# Exploring a nanobody interface with a Eubacteriales RNA-binding protein

The target is an RNA-binding protein from Eubacteriales: MALTSKQRAALRSAANTMDPVYQIGKGEIDDTLKQGIADCIAARELIKVKVLENSEYSAREAADILCEALDCECVQVIGRKFVLFKQKKKESAYTAVLAK

The starting nanobody, numbered sequentially like the target: QVQLVETGGGLVQPGGSLRLSCTASGFTISSTSMRWVRQAPGKGLEWLSGIIGSRGYTTYADSVKGRFTISRDNAKNTLYLQMNSLQPDDTAVYFCAALRPGGYWGSRNSREGLYWGQGTQVTVSS

Here is the predicted structure of the unmutated complex.
């Protein structure tokens, strides 16, 4: 289900104070990196990722690749960070946030 | 004015091949993320493949991996989907979509933030 503009804004607000839980450095966005991000999303639903300065990828490019590969939402791209979201099928921590 | 126009659909026998084209006007595809999706009769949208950014990172749905190939020709501003080993359950209207400026790449079924083509019919039948 696609996020509305209101839901996306609520998720940005929730993510604003988060620290990145994953960093993308030198090298390709390969299956190992994708699985690592997928595991983080599965556990946390809403995650922030930092793209290190030594990466060949921009934050926008990395976010787009991962959203397509993992079927998740890109909530925000700002500077060298991006925020991804995928709601759990049950017991989601974000049910109330998305209802607003 | 942005426009995406799909061509190359038609009737093909099982086991056959088709190449779909999606010609863009009003923007340059070389650095744009694009995807192919389809809609079978009575079903929702099904994402098939994407090509991301200037690097051209490609992804495929499991249902078409090995049979379909996404590619683009930047000089012709055209996205392609080569479809091989077609079967009756591949029958659908096929759409291309591209990321709008300022948009976000959302879930594979999202229409928000994308430019869309009108679609081209592919029918696989004896």

Nothing here has been assayed: all structures and effects on binding are a model's predictions.

## The CDR loops and the acidic surface

Problem: May I ask whether p.Arg55Lys/p.Trp105Phe is bad news for binding?

Solution: No, it is predicted to be neither good nor bad. In CDR2, Lys55 keeps the salt bridge to target Glu56 but loses arginine's packing and hydrogen bond. In CDR3, Phe105 still rests against target Asp64 and Glu68, without tryptophan's hydrogen bonds to Glu68 and the Cys74 backbone. Preserving charge and aromatic packing may be enough here. The starting design remains the incumbent, the best so far.

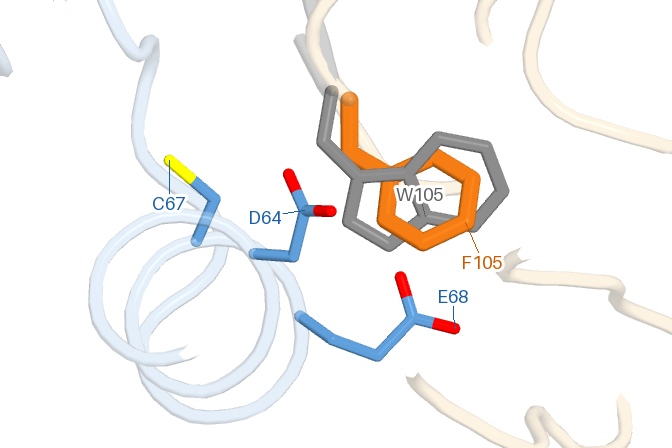
Binder p.Trp105Phe beside target Asp64, Cys67 and Glu68, with the old side chain gray, the new one orange and target residues blue. Throughout, dashed lines are the polar contacts of just the one model drawn; some don't hold up in repeat predictions, and the text doesn't count them.

Problem: Does p.Ser33Asn compromise binding relative to the incumbent?

Solution: No, it's a predicted improvement. Ser33 in CDR1 only grazes target Asp64, whereas the longer asparagine packs against it and donates a hydrogen bond. Reaching that carboxylate seems to outweigh the backbone hydrogen bonds lost at binder Gly103 and Trp105. This mutant becomes the incumbent.

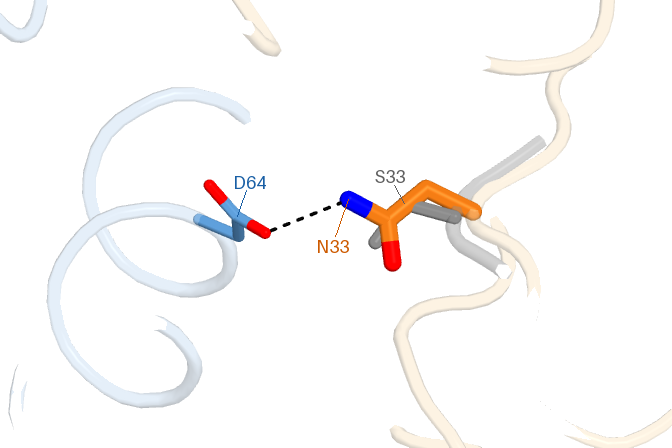
Binder p.Ser33Asn beside target Asp64.

Problem: Is the p.Arg108Lys mutant worse at binding than the incumbent?

Solution: No, they're predicted to be comparable. Arg108 in CDR3 hydrogen-bonds to target Asp71 and the backbone of Glu68 and Ala69; lysine retains only the packing on Asp71. New hydrogen bonds, from binder Tyr57 to target Ile29 and binder Ser107 to target Asp71, may compensate. The incumbent keeps Arg108.

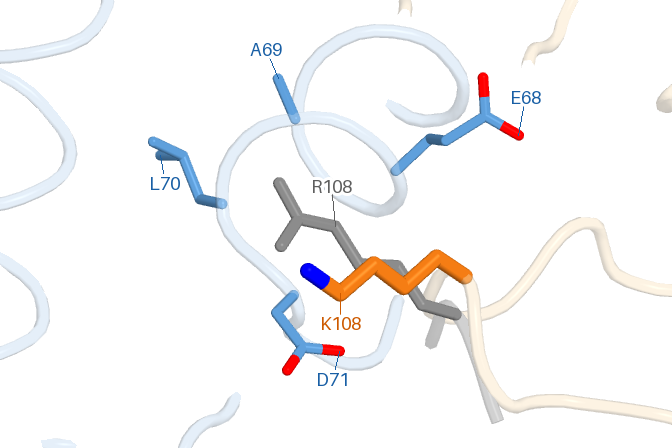
Binder p.Arg108Lys with target Glu68, Ala69 and Asp71.

## CDR2 and the helix carrying target Glu68

Problem: Would p.Gly50Asn be bad news for binding?

Solution: Yes, the prediction is very bad news. Gly50 in CDR2 hardly meets target Glu68. Asparagine packs and hydrogen-bonds there, but binder framework residue Trp47 loses those same interactions with Glu68. The added side chain apparently displaces a better partner, so a new hydrogen bond need not be a net gain. Gly50 stays.

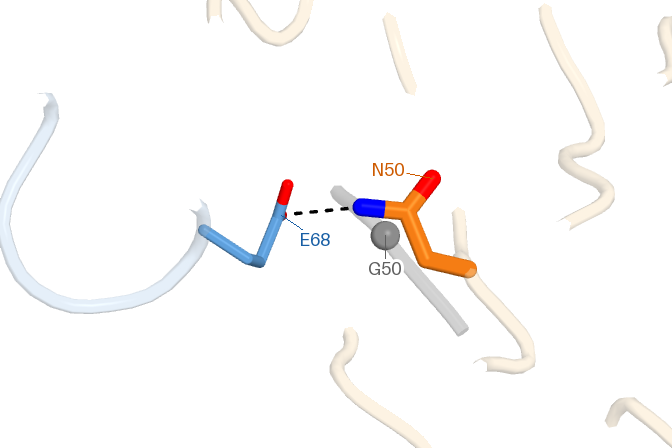
Binder p.Gly50Asn beside target Glu68.

Problem: Does p.Gly50Tyr/p.Glu112Ile compromise binding relative to the incumbent?

Solution: Yes, severely, according to the model. Originally, binder Gly50 just brushes target Glu68, as CDR3's Glu112 does target Leu3. The mutant cannot be placed reliably, leaving no new contacts to interpret. Crowding at position 50 would fit the asparagine result, although the two changes are not separated. Neither is kept.

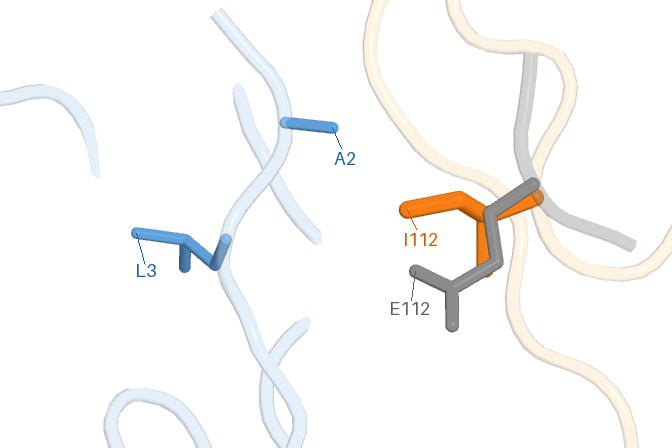
Binder p.Glu112Ile with target Ala2 and Leu3.

Problem: Is the p.Ile52Arg mutant worse at binding than the incumbent?

Solution: Yes, it's predicted to be far worse. Ile52 in CDR2 nestles against target Asp64, Ile65 and Glu68; with arginine, no dependable binding arrangement emerges. Positive charge might look attractive among these acids, but a long, flexible side chain probably cannot replace compact hydrophobic packing. Ile52 stays.

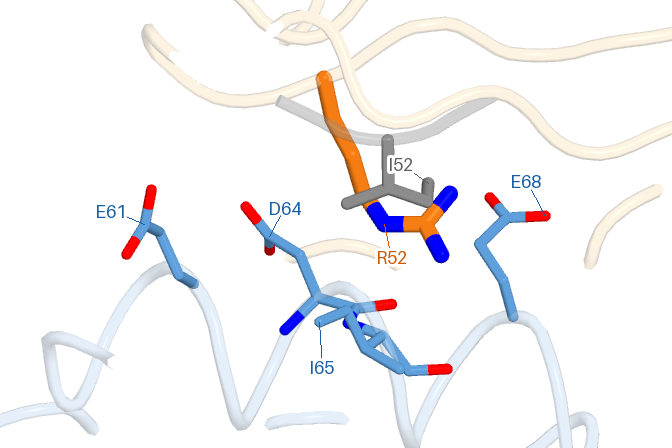
Binder p.Ile52Arg with target Glu61, Asp64, Ile65 and Glu68.

Problem: Could p.Gly50Tyr/p.Tyr57Gly be bad news for binding?

Solution: Yes, predicted binding falls sharply, and the model cannot settle on a complex. One change puts a large ring where glycine sits near target Glu68. The other removes the binder tyrosine that hydrogen-bonds to target Lys34 and leans on Ile65. Either could be responsible, and both are dropped.

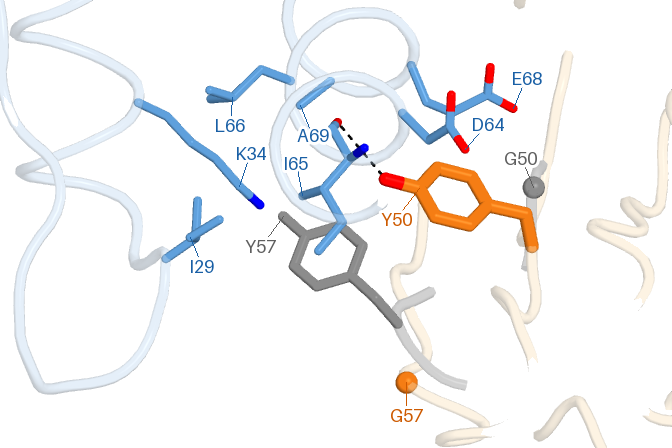
Binder p.Gly50Tyr/p.Tyr57Gly with target Lys34, Ile65, Glu68 and their neighbours.

Problem: Does p.Ser54Tyr compromise binding relative to the incumbent?

Solution: No, it roughly matches it in the model. Ser54 in CDR2 skims target Glu61, and tyrosine finds no lasting partner, suggesting that its ring lies outside the interface. Binder Tyr57 gains contacts with target Ile29 without evident benefit. The incumbent stands.

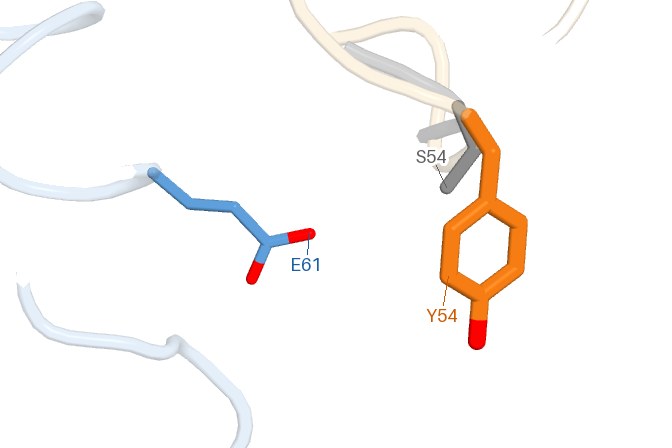
Binder p.Ser54Tyr with target Glu61.

Problem: Is the p.Gly50Leu/p.Ile52Phe mutant worse at binding than the incumbent?

Solution: Yes, it's expected to be much worse. Both binder side chains grow beside target Glu68, where Ile52 already packs, and the resulting complex is too uncertain to read. As with the earlier changes at these positions, lack of room is a plausible cause. Neither change is retained.

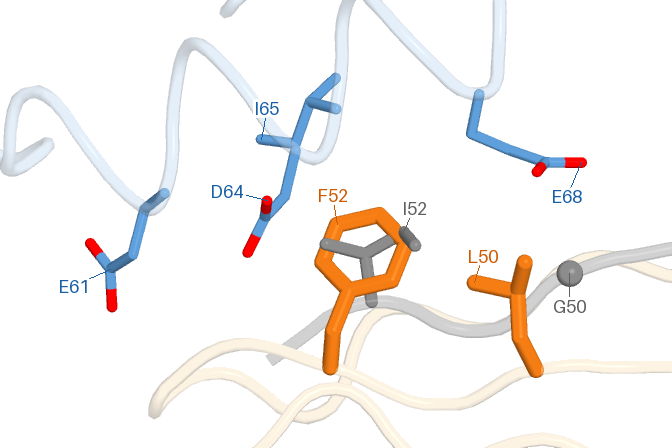
Binder p.Gly50Leu/p.Ile52Phe with target Asp64, Ile65 and Glu68.

## Aromatic and charged contacts across the loops

Problem: May I ask if p.Trp105Phe/p.Arg108Gly is bad news for binding?

Solution: Yes, the predicted loss is large. Binder Trp105 engages target Asp64 and Glu68, while binder Arg108 holds the end of that helix; the mutant has no trustworthy placement. Because Phe105 is tolerated in the first mutant, suspicion falls on Gly108, which removes a side chain and may loosen CDR3. The combination could also be responsible. The incumbent stays.

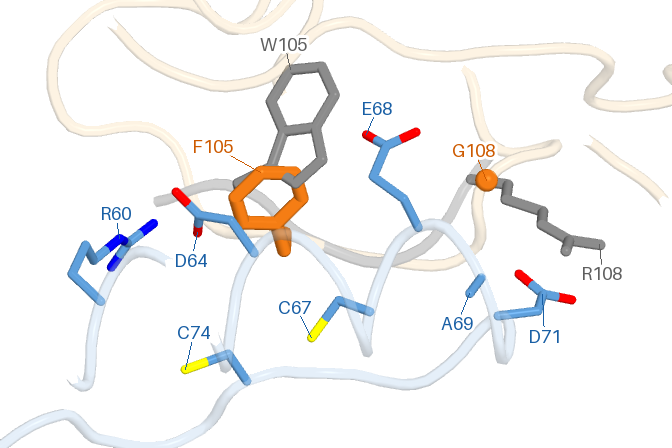
Binder p.Trp105Phe/p.Arg108Gly with target Asp64, Glu68, Ala69 and Asp71.

Problem: Does p.Tyr57Leu compromise binding relative to the incumbent?

Solution: No, modelled binding is about equal. Binder Leu57 gives up the hydrogen bond to target Lys34, but still packs on target Ile65 and now on Glu61 and the target's own Tyr57. Binder Arg55 also gains a salt bridge to target Glu61. These gains may offset the missing hydroxyl, but the change is not adopted.

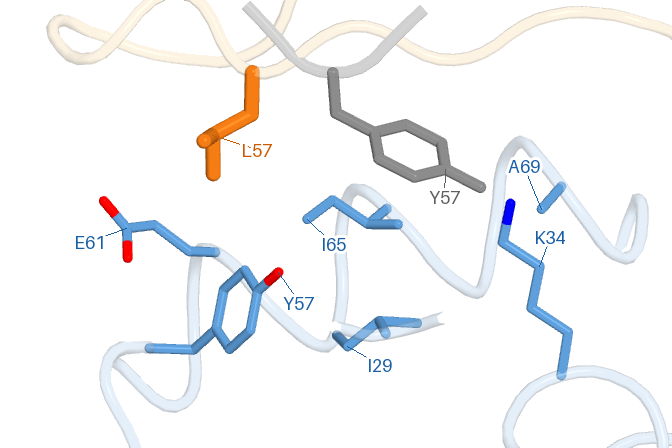
Binder p.Tyr57Leu with target Lys34, Tyr57, Glu61 and Ile65.

Problem: Is the p.Arg35Lys/p.Arg55Tyr mutant worse at binding than the incumbent?

Solution: Yes, far worse in the prediction. Arg35 in CDR1 forms a salt bridge with target Glu68 that lysine fails to maintain, perhaps because it is shorter. Binder Tyr55 preserves packing on target Tyr57 but forfeits arginine's salt bridges to target Glu28 and Glu56. Lost charge pairing probably matters, though each change's share is unknown. Both arginines stay.

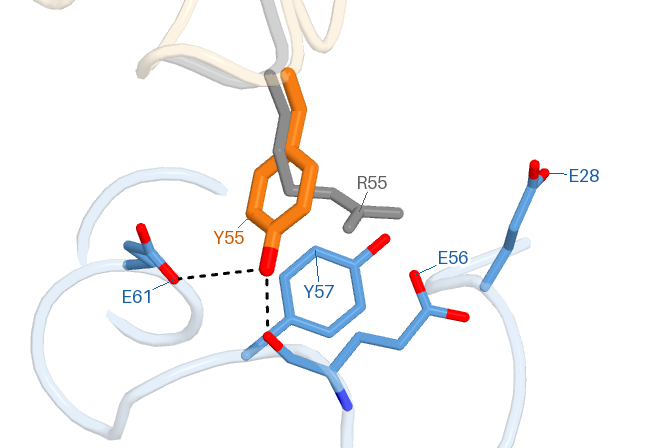
Binder p.Arg55Tyr with target Glu28, Glu56 and Tyr57.

Problem: Is p.Asn33Phe bad news for binding?

Solution: Yes, computed binding is much poorer. Binder Asn33 hydrogen-bonds to target Asp64, while phenylalanine leaves that residue and lies against target Glu68 instead. Together with the serine comparison, this suggests that the position needs a hydrogen-bond donor with enough reach. Asn33 is retained.

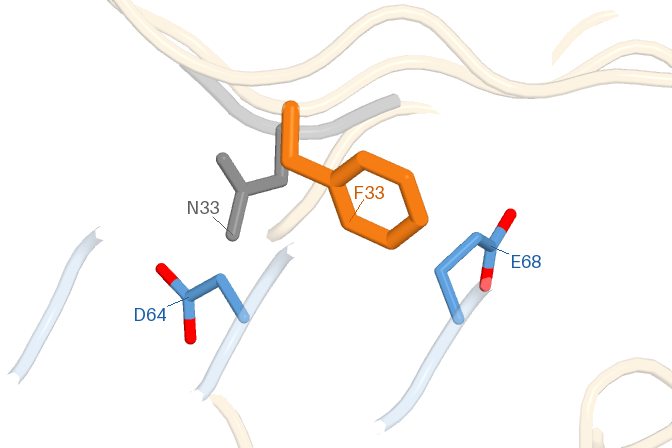
Binder p.Asn33Phe with target Asp64 and Glu68.

Problem: Does p.Arg55Ser/p.Arg108Tyr compromise binding relative to the incumbent?

Solution: Yes, it is predicted to compromise it heavily. Binder Ser55 trades arginine's salt bridges for a backbone hydrogen bond to target Glu61. Binder Tyr108 packs and hydrogen-bonds with target Glu68 but lets go of Ala69 and Asp71. Removing positive charges that face an acidic surface likely costs more than these contacts return. The pair is discarded.

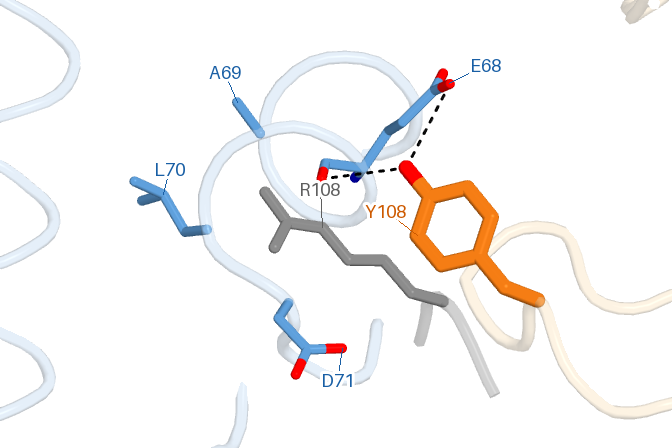
Binder p.Arg108Tyr with target Glu68, Ala69 and Asp71.

## CDR3 and CDR2 around target Arg60 and Glu61

Problem: Is the p.Tyr104Arg/p.Leu114Ala mutant worse at binding than the incumbent?

Solution: No, it's predicted to be better. In CDR3, Tyr104 packs on target Arg8 and Cys74; Arg104 keeps only Arg8, bringing like charges together. Binder position 114 has no persistent contact either way. Elsewhere, binder Arg55 gains a salt bridge to target Glu61 and binder Tyr57 engages target Ile29, while binder Trp105 and Ser107 lose contacts. This mixed picture does not explain the gain. Both changes enter the incumbent.

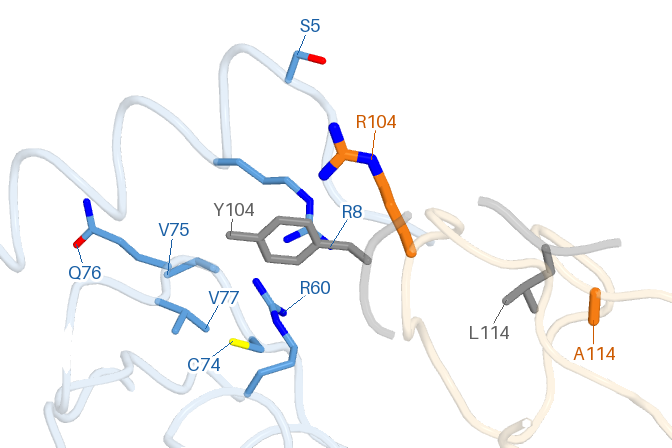
Binder p.Tyr104Arg/p.Leu114Ala with target Arg8, Arg60, Cys74 and their neighbours.

Problem: Might p.Arg104Tyr/p.Trp105Phe be bad news for binding?

Solution: Yes, the model says it is. Restored binder Tyr104 packs on target Arg8, Arg60 and Cys74, but binder Phe105 loses tryptophan's packing on target Asp64 and merely grazes Glu68 and Glu73. The cost could come from that looser fit, from losing Arg104, or both. The incumbent holds.

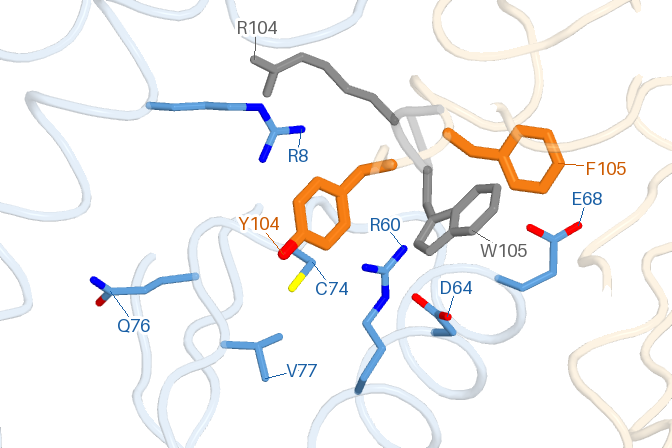
Binder p.Arg104Tyr/p.Trp105Phe with target Arg8, Arg60, Asp64 and Cys74.

Problem: Does p.Arg55His compromise binding relative to the incumbent?

Solution: Yes, it weakens predicted binding. Binder Arg55 now forms salt bridges with target Glu56 and Glu61, hydrogen-bonds to the Glu56 backbone and packs on target Tyr57 and Glu61. Histidine retains only the Glu61 packing, probably because it is shorter and mostly uncharged. Arg55 stays.

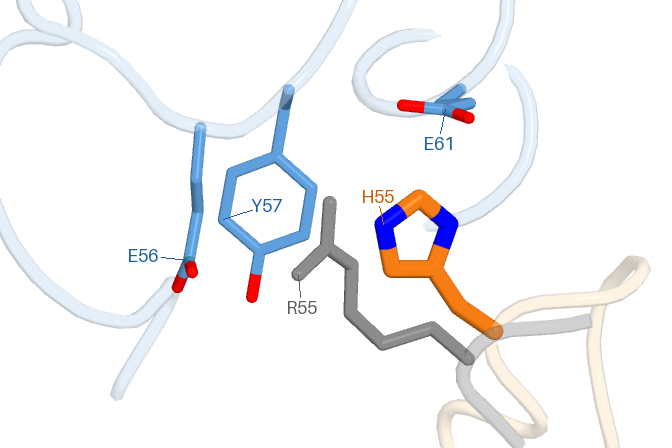
Binder p.Arg55His with target Glu56, Tyr57 and Glu61.

Problem: Is the p.Ile52Leu/p.Arg104Tyr mutant worse at binding than the incumbent?

Solution: Yes, it's computed to be worse. Binder Leu52, branched differently from isoleucine, keeps target Ile65 and Glu68 but misses Asp64. Binder Tyr104 again packs on target Arg8, Arg60 and Cys74. Both mutants restoring this tyrosine fall behind, hinting that Arg104 helps, although neither isolates it. The incumbent is unchanged.

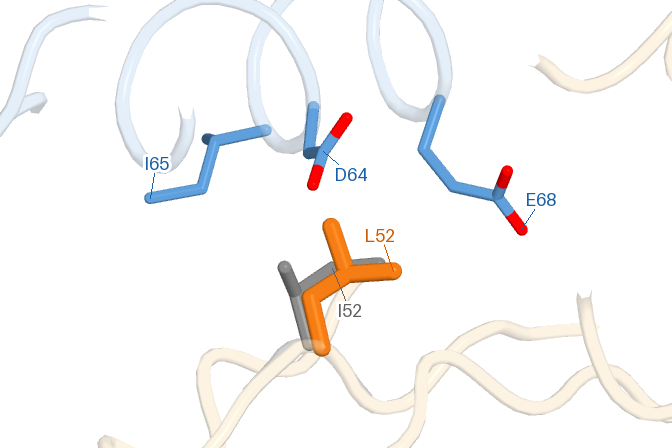
Binder p.Ile52Leu with target Asp64, Ile65 and Glu68.

Problem: May I ask whether p.Trp105Tyr/p.Asn109Leu is bad news for binding?

Solution: No, the prediction is good news. Where binder Trp105 rests on target Asp64, Tyr105 hydrogen-bonds to target Arg60 and packs on Cys74. CDR3 position 109 has no stable contact before or after, and binder framework residue Lys65 gains a salt bridge to target Asp31. A ring with a hydroxyl may suit this partly polar spot, but neither change can take sole credit. Both are carried forward.

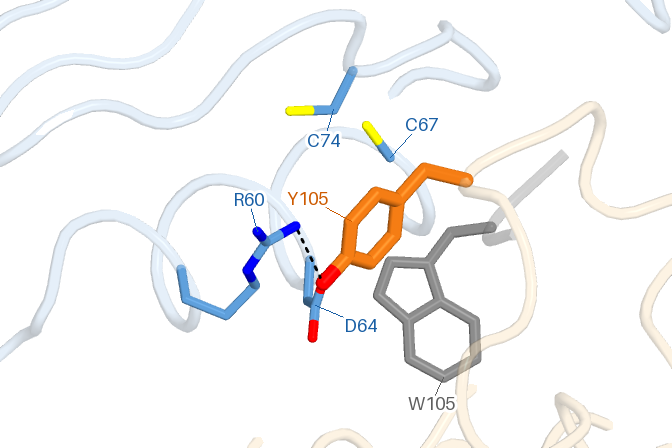
Binder p.Trp105Tyr with target Arg60, Asp64 and Cys74.

## What this target wants from a binder

The best design overall carries p.Ser33Asn/p.Tyr104Arg/p.Trp105Tyr/p.Asn109Leu/p.Leu114Ala. It is predicted to bind far better than the start, with a confidently modelled interface.

Its sequence: QVQLVETGGGLVQPGGSLRLSCTASGFTISSTNMRWVRQAPGKGLEWLSGIIGSRGYTTYADSVKGRFTISRDNAKNTLYLQMNSLQPDDTAVYFCAALRPGGRYGSRLSREGAYWGQGTQVTVSS

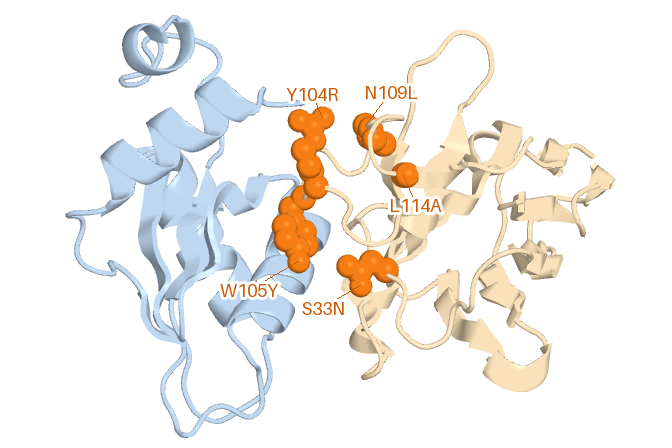
The final complex, with the target pale blue, the binder pale orange and side chains that differ from the start as orange spheres.

The predictions favor a close fit against the acidic helix bearing target Asp64 and Glu68. Binder Asn33 supplies a hydrogen-bond donor for the former, while binder Arg35, Trp47 and Thr59 surround the latter. Alongside them, the binder does best with glycine at 50 and a compact, hydrophobic isoleucine at 52.

Around that core, the model favors positive charge at binder positions 55 and 108, where arginine serves well and lysine appears tolerable. Binder position 57 accepts tyrosine or leucine against target Ile65. The favored CDR3 has Tyr105 reaching target Arg60 and Cys74, together with Arg104, Leu109 and Ala114, though their individual contributions remain unresolved.

The predictions argue against adding bulk at binder positions 50 and 52, placing a large nonpolar ring at 33, or giving up the salt bridges to the target's glutamates.